Nanobody variants against an acyl carrier protein

Our target was the acyl carrier protein of Mycoplasmopsis pullorum. The site was a mostly helical surface, where a hydrophobic patch lay among acidic side chains.

Here is the target: MNIKNEVLTKLQKISKKTVHENDQLKELNLDSLDIAELIVDIEQKYNVRVSDDELNQLKLVSDVVDLFEKLVSKK

And here is the starting nanobody: EVQLVESGGGLVQAGGSLRLSCAASGSISGFRFTGWYRQAPGKQRVVVASIWSSGSIYYSNSVKGRFTISRDNAKNTVYLQMNSLKPEDTAVYYCWLVSGSYQTYWGQGTQVTVSS

Folding the sequences together gives this model.
């Protein structure tokens, strides 16, 4: 599986923009509902749970990729 | 079958206050994420406030300091206290909820109209 490609694809679909790993999430014009839908979709698909502390630290697209790669590898 | 029911909307003069409620009409397995967005005719939605099951809360800059989101886990009810209302707050307000079992629910909307 390739979590990086999945996160990028979902973010591009939601934002309607080309998305790069070093982009800031706030620059993609995503609201909190968009972010929540992304997080919940991945949590459900891989049966993992993001903590509030982890969620609050997400600033870049790469932060999301790195977080989910870490969570899925620990399972 | 769960449905979300909003209440508390209405007509209010600028500077006034309203308290919106959003309650589930059936049993749900809790909240993962819930909140309020608003939409004026012909405009895109704007998320005004949200809350995660952990208690983390987010507000849009346009409402920060004026609106307060809260929830009652025992009643599966989320509230939006709206103070210092402005005409630009006029919109249909919708609640949404993602349950602990990842089912997504939307409310039917409640109209808030703020007159000058």
């Amino acid at each position: 599986m390739n979590i990086k490609n999945e996160v990028l694809t979902k973010l591009q679909k939601i934002s309607k923009k080309t998305v790069h790993e070093n982009d800031q999430l706030k620059e993609l014009n995503l609201d909190s509902l968009d972010i929540a839908e992304l997080i919940v979709d991945i949590e459900q698909k891989y049966n993992v749970r993001v903590s509030d502390d982890e969620l609050n630290q997400l600033k870049l697209v790469s932060d999301v990729v790195d977080l989910f790669e870490k969570l899925v590898s620990k399972k | 079958e769960v449905q979300l029911v909003e209440s508390g909307g209405g007509l209010v003069q600028a500077g006034g206050s309203l308290r919106l409620s959003c309650a589930a009409s059936g049993s749900i397995s809790g909240f993962r994420f819930t909140g309020w967005y608003r939409q004026a005719p012909g405009k895109q939605r704007v998320v005004v406030a949200s809350i995660w099951s952990s208690g983390s809360i987010y507000y849009s800059n346009s409402v920060k300091g004026r609106f307060t989101i809260s929830r009652d886990n025992a009643k599966n009810t989320v509230y939006l206290q709206m103070n210092s209302l402005k005409p630009e707050d006029t919109a249909v307000y919708y609640c949404w909820l993602v349950s602990g079992s990842y089912q997504t629910y939307w409310g039917q909307g409640t109209q808030v109209t703020v007159s000058s």

Numbering runs sequentially along each chain and follows no antibody scheme. Every structure and outcome here came from computation, with nothing measured at the bench.

At the start, the binder's Phe33, Trp52, Trp96, Val98, Tyr102 and Trp106 covered the patch formed by the target's Leu33, Ala36, Val40 and Leu55. Two binder arginines made salt bridges, Arg32 with the target's Glu43 and Arg45 with its Asp31 and Asp34.

The first trial changed the binder's Arg32 to Leu, in CDR1, and the model judged binding less likely. Besides its salt bridge, the arginine had hydrogen-bonded to the backbone of target Val50 and rested against target Arg49, despite their like charges. A leucine side chain can form neither bond, and the variant could not be placed reliably.

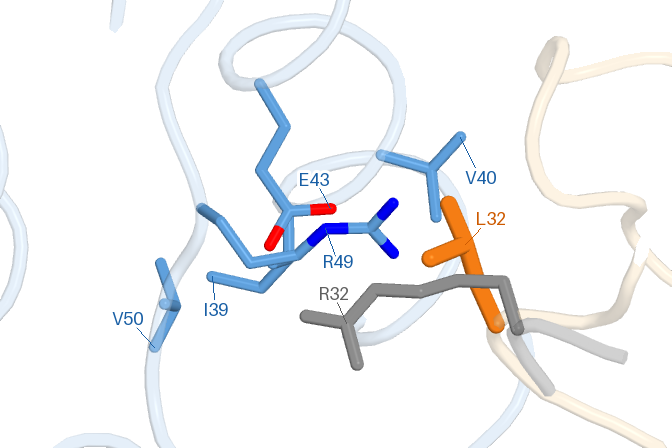
Binder Arg32 to Leu, overlaid on the earlier pose, with the old side chain gray, the new one orange, and target residues including Glu43, Arg49 and Val50 blue. In every panel, a dashed line is a polar contact in that particular model; the text goes by what most predictions agree on, which may be fewer bonds.

Next came Arg32 to His, which also lowered the predicted chance of binding. No dependable pose emerged. Histidine is polar, but it is shorter and mostly uncharged, so it probably could not replace arginine opposite the target's Glu43.

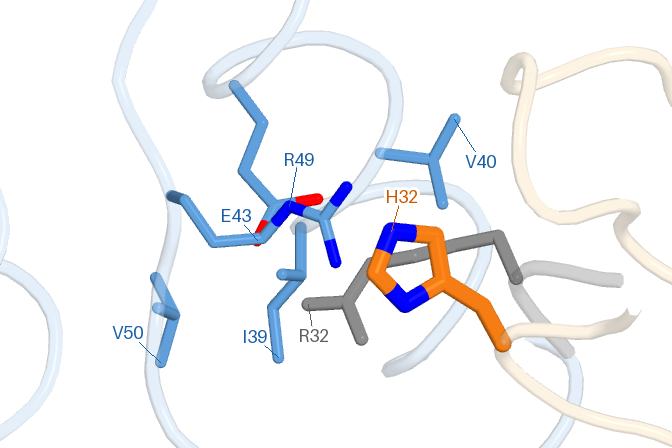
Binder Arg32 to His, near target Glu43, Arg49 and Val50.

The third trial paired Arg32 to Tyr with Ser50 to His, in the binder's CDR2. By the model, this variant was less likely to bind. Its placement was uncertain, and either loss could have mattered: the arginine's charge or the serine's hydrogen bond to target Ser32.

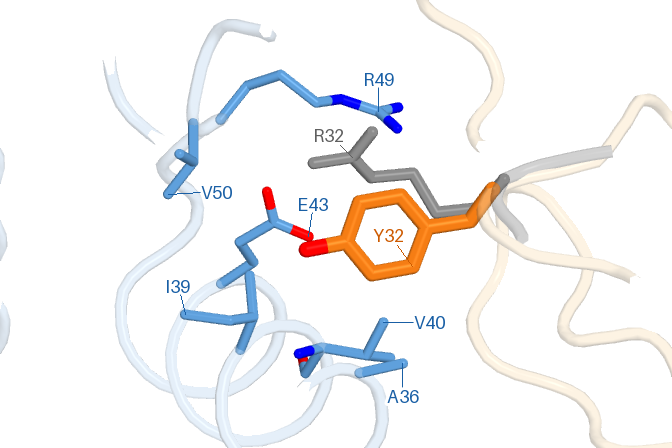
Binder Arg32 to Tyr, overlaid on the earlier pose, near target Glu43, Arg49 and Val50.

Ser56 to Asn in CDR2, with Gly100 to Asp in CDR3, left the binder about as likely to bind in the model. Both original residues had only grazed the target. The asparagine now hydrogen-bonded to target Asn56, and the aspartate formed a salt bridge with target Arg49. Perhaps these bonds merely repaid the cost of shedding water. Neither mutation was kept.

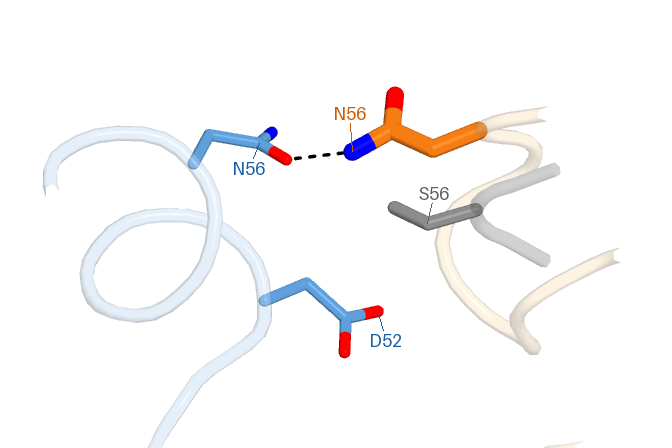
Binder Ser56 to Asn, beside target Asp52 and Asn56.

With Ser50 to Arg and Ser56 to Pro, both in the binder's CDR2, predicted binding became less likely. There was no trustworthy pose to inspect. Arginine may have been too large for the serine's place beside target Ser32, or proline may have distorted the loop.

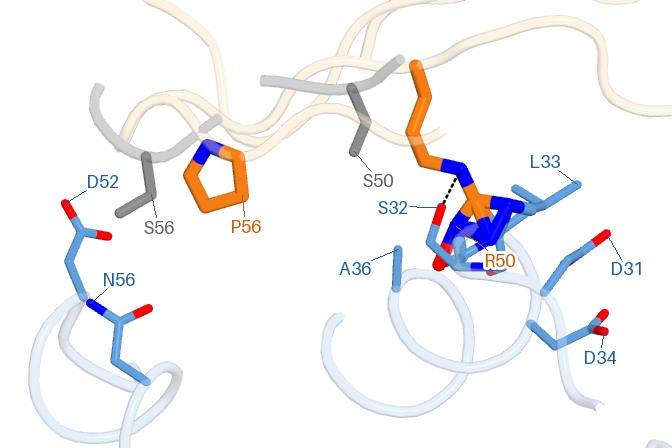
Binder Ser50 to Arg and Ser56 to Pro, with target Ser32, Asp52 and Asn56.

The sixth trial combined the binder mutations Ser56 to Ala and Val98 to Leu, and the model rated the result less likely to bind. The valine, in CDR3, had leaned on target Val40. Without a settled pose, the contacts offered no explanation, and the start remained the best design so far.

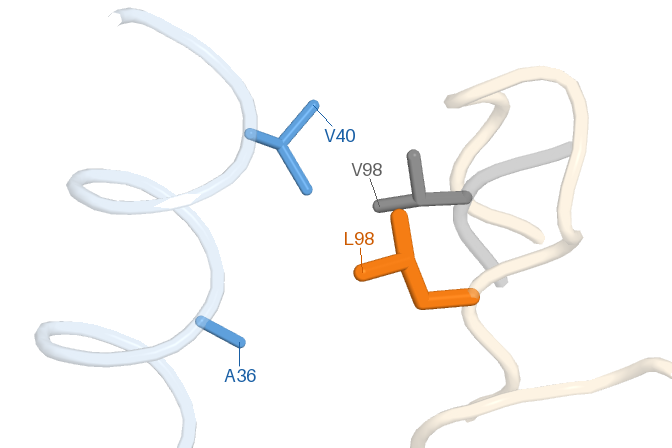
Binder Val98 to Leu, facing target Ala36 and Val40.

Then came Val98 to Ile alone, which made binding more likely by the model. Both side chains lay against target Val40. Isoleucine keeps valine's branch near the backbone and adds a carbon, so it plausibly filled that hydrophobic space more fully. This became the best design so far.

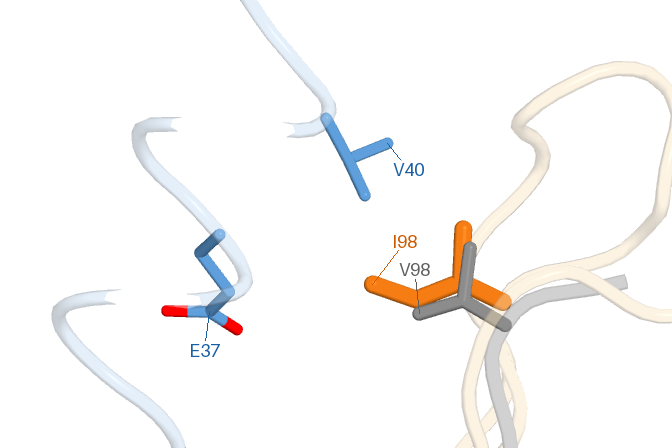
Binder Val98 to Ile, facing target Glu37 and Val40.

On that binder, Ser54 to Arg and Tyr102 to Asn left the predicted chance of binding essentially unchanged. In CDR2, the arginine lost the serine's hydrogen bond to target Asp52. In CDR3, the asparagine still touched target Val40, but replaced packing against target Glu43 and Gln44 with hydrogen bonds. Gains and losses may have cancelled, and the pair was set aside.

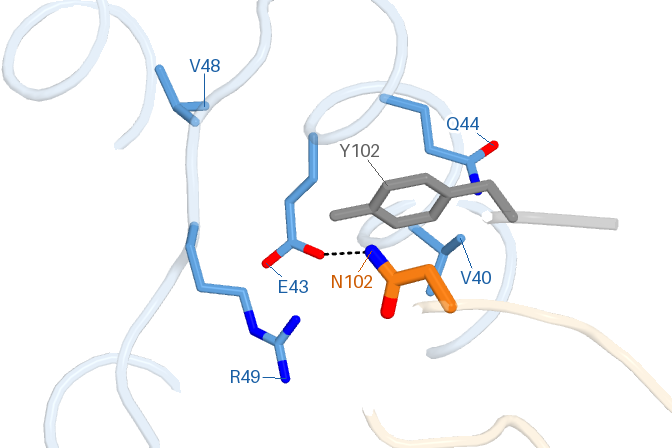
Binder Tyr102 to Asn, near target Val40, Glu43 and Gln44.

The ninth trial changed Trp52 to Ser and Ser54 to Gly in CDR2, giving a binder the model found more likely to bind. The tryptophan had covered the target's Ala36, Ile39, Val40 and Leu55. Its replacement hydrogen-bonded to target Asp52, while the glycine gave up such a bond. The backbone at binder Gly55 and Ser56 also gained bonds to that aspartate, and binder Phe33 reached target Ile39. Smaller residues may have let the loop settle closer. Both mutations were carried forward.

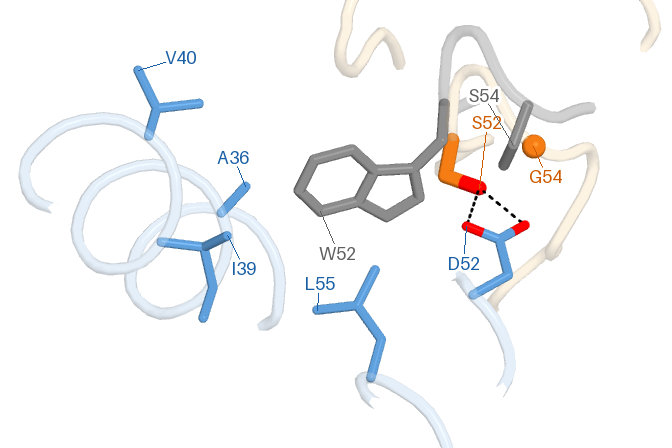
Binder Trp52 to Ser and Ser54 to Gly, with target Ile39, Asp52 and Leu55.

Phe33 to Leu in CDR1, together with Ser52 to Thr, made the binder far less likely to bind, according to the model. The phenylalanine had spanned target Ala36, Ile39, Val40 and Leu55, whereas leucine reached only the alanine. Threonine kept the bond to target Asp52, but binder Gly55 lost its own, and binder Ser50 and Tyr58 let go of target Ser32. Uncovering the patch was a plausible cause, though the threonine could have contributed.

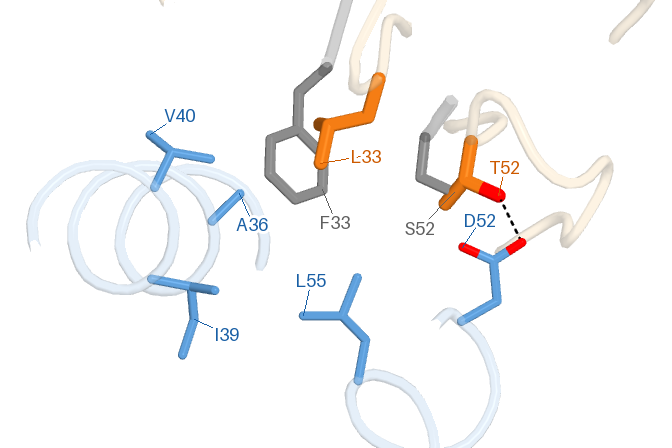
Binder Phe33 to Leu and Ser52 to Thr, with target Ala36, Ile39, Val40, Asp52 and Leu55.

The modelled likelihood of binding also fell with the binder's Ser52 to Leu and Ser53 to Pro. These serines had hydrogen-bonded to target Asp52 and Arg49, respectively. Leucine offered only packing, against target Asp52 and Leu55, and proline hardly made contact. Binder Ser50 and Tyr102 lost hydrogen bonds too, suggesting that the new packing could not cover the polar losses.

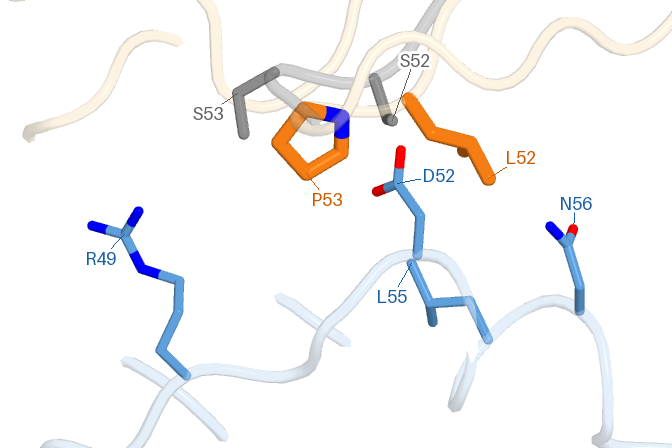
Binder Ser52 to Leu and Ser53 to Pro, near target Arg49, Asp52 and Leu55.

The twelfth trial, Ser56 to Thr with Tyr58 to Asn in the binder's CDR2, made binding neither more nor less likely in the model. Threonine kept the bonds to target Asp52 and added packing there, but dropped the bond to target Asn56. The target's Ser32 lost its contacts with binder positions 50 and 58. The best design so far stayed as it was.

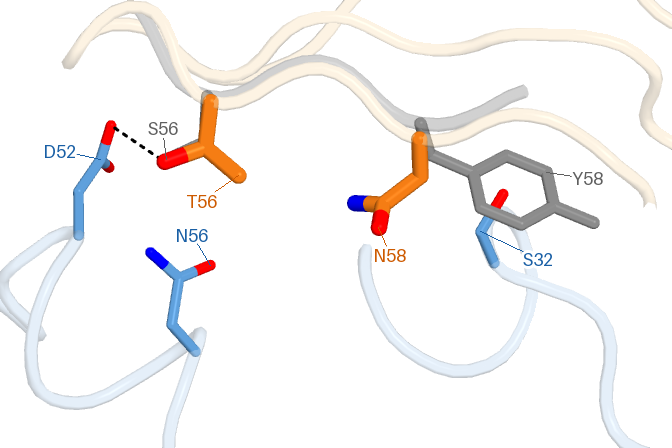
Binder Ser56 to Thr and Tyr58 to Asn, with target Ser32, Asp52 and Asn56.

After Gly54 to Phe and Ser56 to Gly, the binder was predicted less likely to bind. The ring lay against target Ser51 and Asp52, but the serine's side-chain bonds to target Asp52 and Asn56 vanished, as did bonds from binder Ser50 and Gly55. The thinner polar network may have outweighed the added contact.

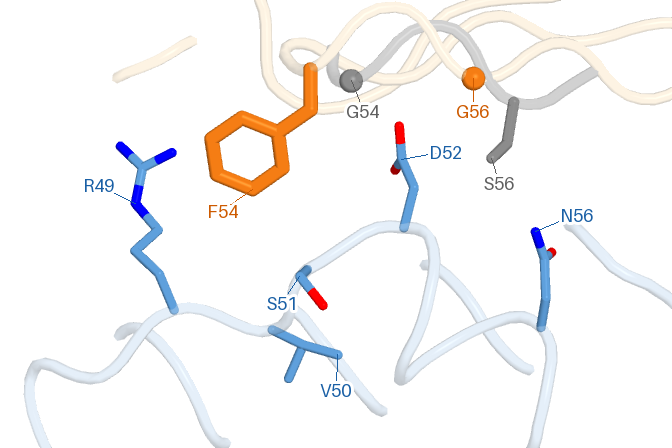
Binder Gly54 to Phe and Ser56 to Gly, near target Ser51, Asp52 and Asn56.

Ser56 to Thr then returned alongside Thr104 to Tyr, in the binder's CDR3, and the model found binding more likely. The new threonine again both bonded to and pressed against target Asp52. The tyrosine reached target Glu37, whereas its shorter predecessor had made no lasting contact. That reach may have helped, although neither mutation was tested alone. Both entered the best design so far.

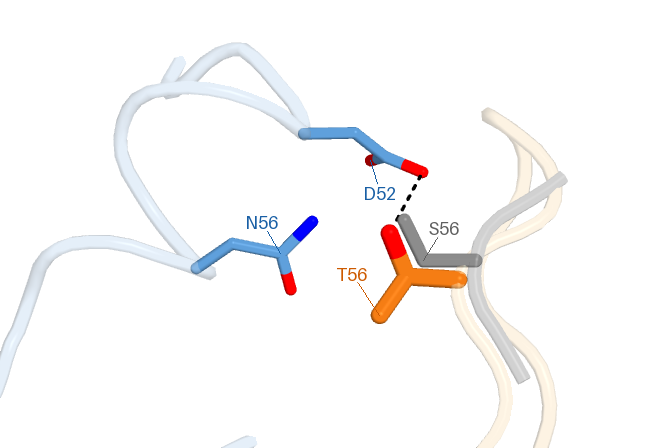
Binder Ser56 to Thr, beside target Asp52 and Asn56.

Changing the binder's Ser52 to Ala made no real difference to its computed chance of binding. Alanine lost the hydrogen bond to target Asp52, only brushing that residue and target Leu55. Small size therefore seemed to matter more here than the hydroxyl. The serine stayed.

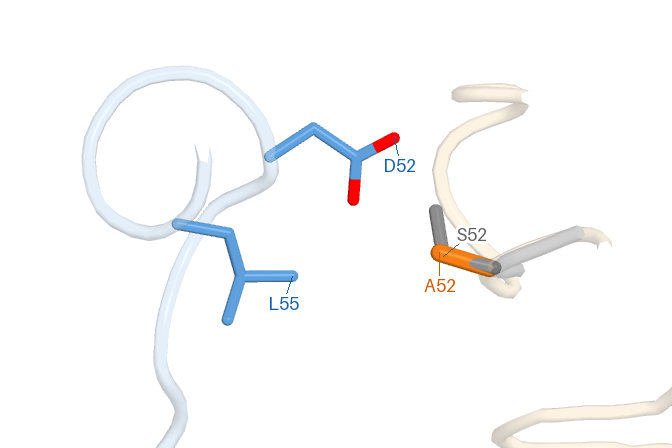
Binder Ser52 to Ala, near target Asp52 and Leu55.

The sixteenth trial brought Thr56 to Met and Tyr102 to Trp, leaving the binder less likely to bind by the model. Methionine lay along target Asp52, Leu55 and Asn56 but lacked the side-chain bond to the aspartate. Tryptophan preserved the tyrosine's packing without its bond to target Glu43. Binder Tyr104 gained a hydrogen bond to target Asp41, apparently too little to compensate.

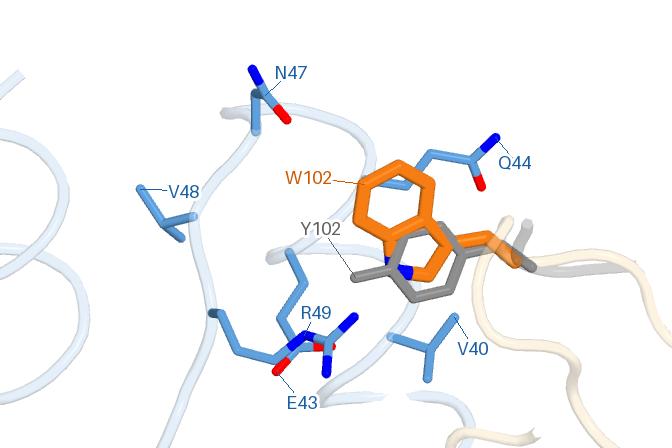
Binder Tyr102 to Trp, near target Val40, Glu43 and Gln44.

So the best design overall came from the fourteenth trial, carrying Trp52 to Ser, Ser54 to Gly, Ser56 to Thr, Val98 to Ile and Thr104 to Tyr. The model rated it far more likely to bind than the start, with moderate confidence in its interface.

Here is its sequence: EVQLVESGGGLVQAGGSLRLSCAASGSISGFRFTGWYRQAPGKQRVVVASISSGGTIYYSNSVKGRFTISRDNAKNTVYLQMNSLKPEDTAVYYCWLISGSYQYYWGQGTQVTVSS

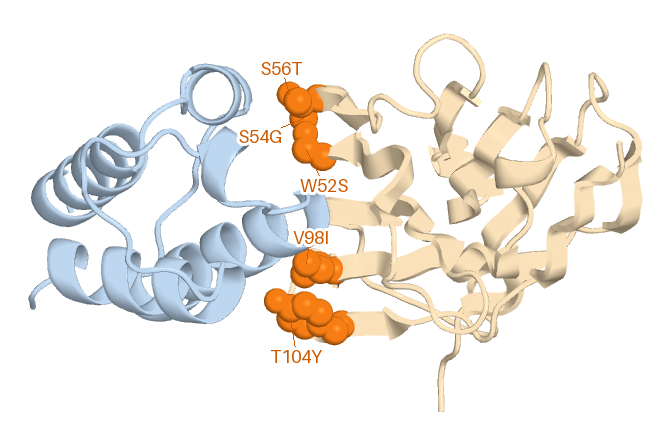
The whole final complex, with the target pale blue, the binder pale orange, and side chains that differ from the start as orange spheres.

What, then, did this target want? Over its hydrophobic patch, the predictions favored a binder with aromatic Phe33 and branched Ile98, while binder Trp96 and Trp106, never varied, covered target Leu33. Around the patch, they favored binder Arg32 and Tyr102 facing target Glu43, with binder Tyr104 reaching target Glu37. Binder Arg45, also never varied, paired with target Asp31 and Asp34.

In the binder's CDR2, they favored a compact loop hydrogen-bonded to target Asp52, with serine or alanine at 52, glycine at 54 and threonine at 56, and with serines retained at 50 and 53. They argued against replacing binder Arg32 and, on the evidence of paired mutations only, against shrinking binder Phe33 or trading CDR2's hydrogen bonds for proline or hydrophobic bulk.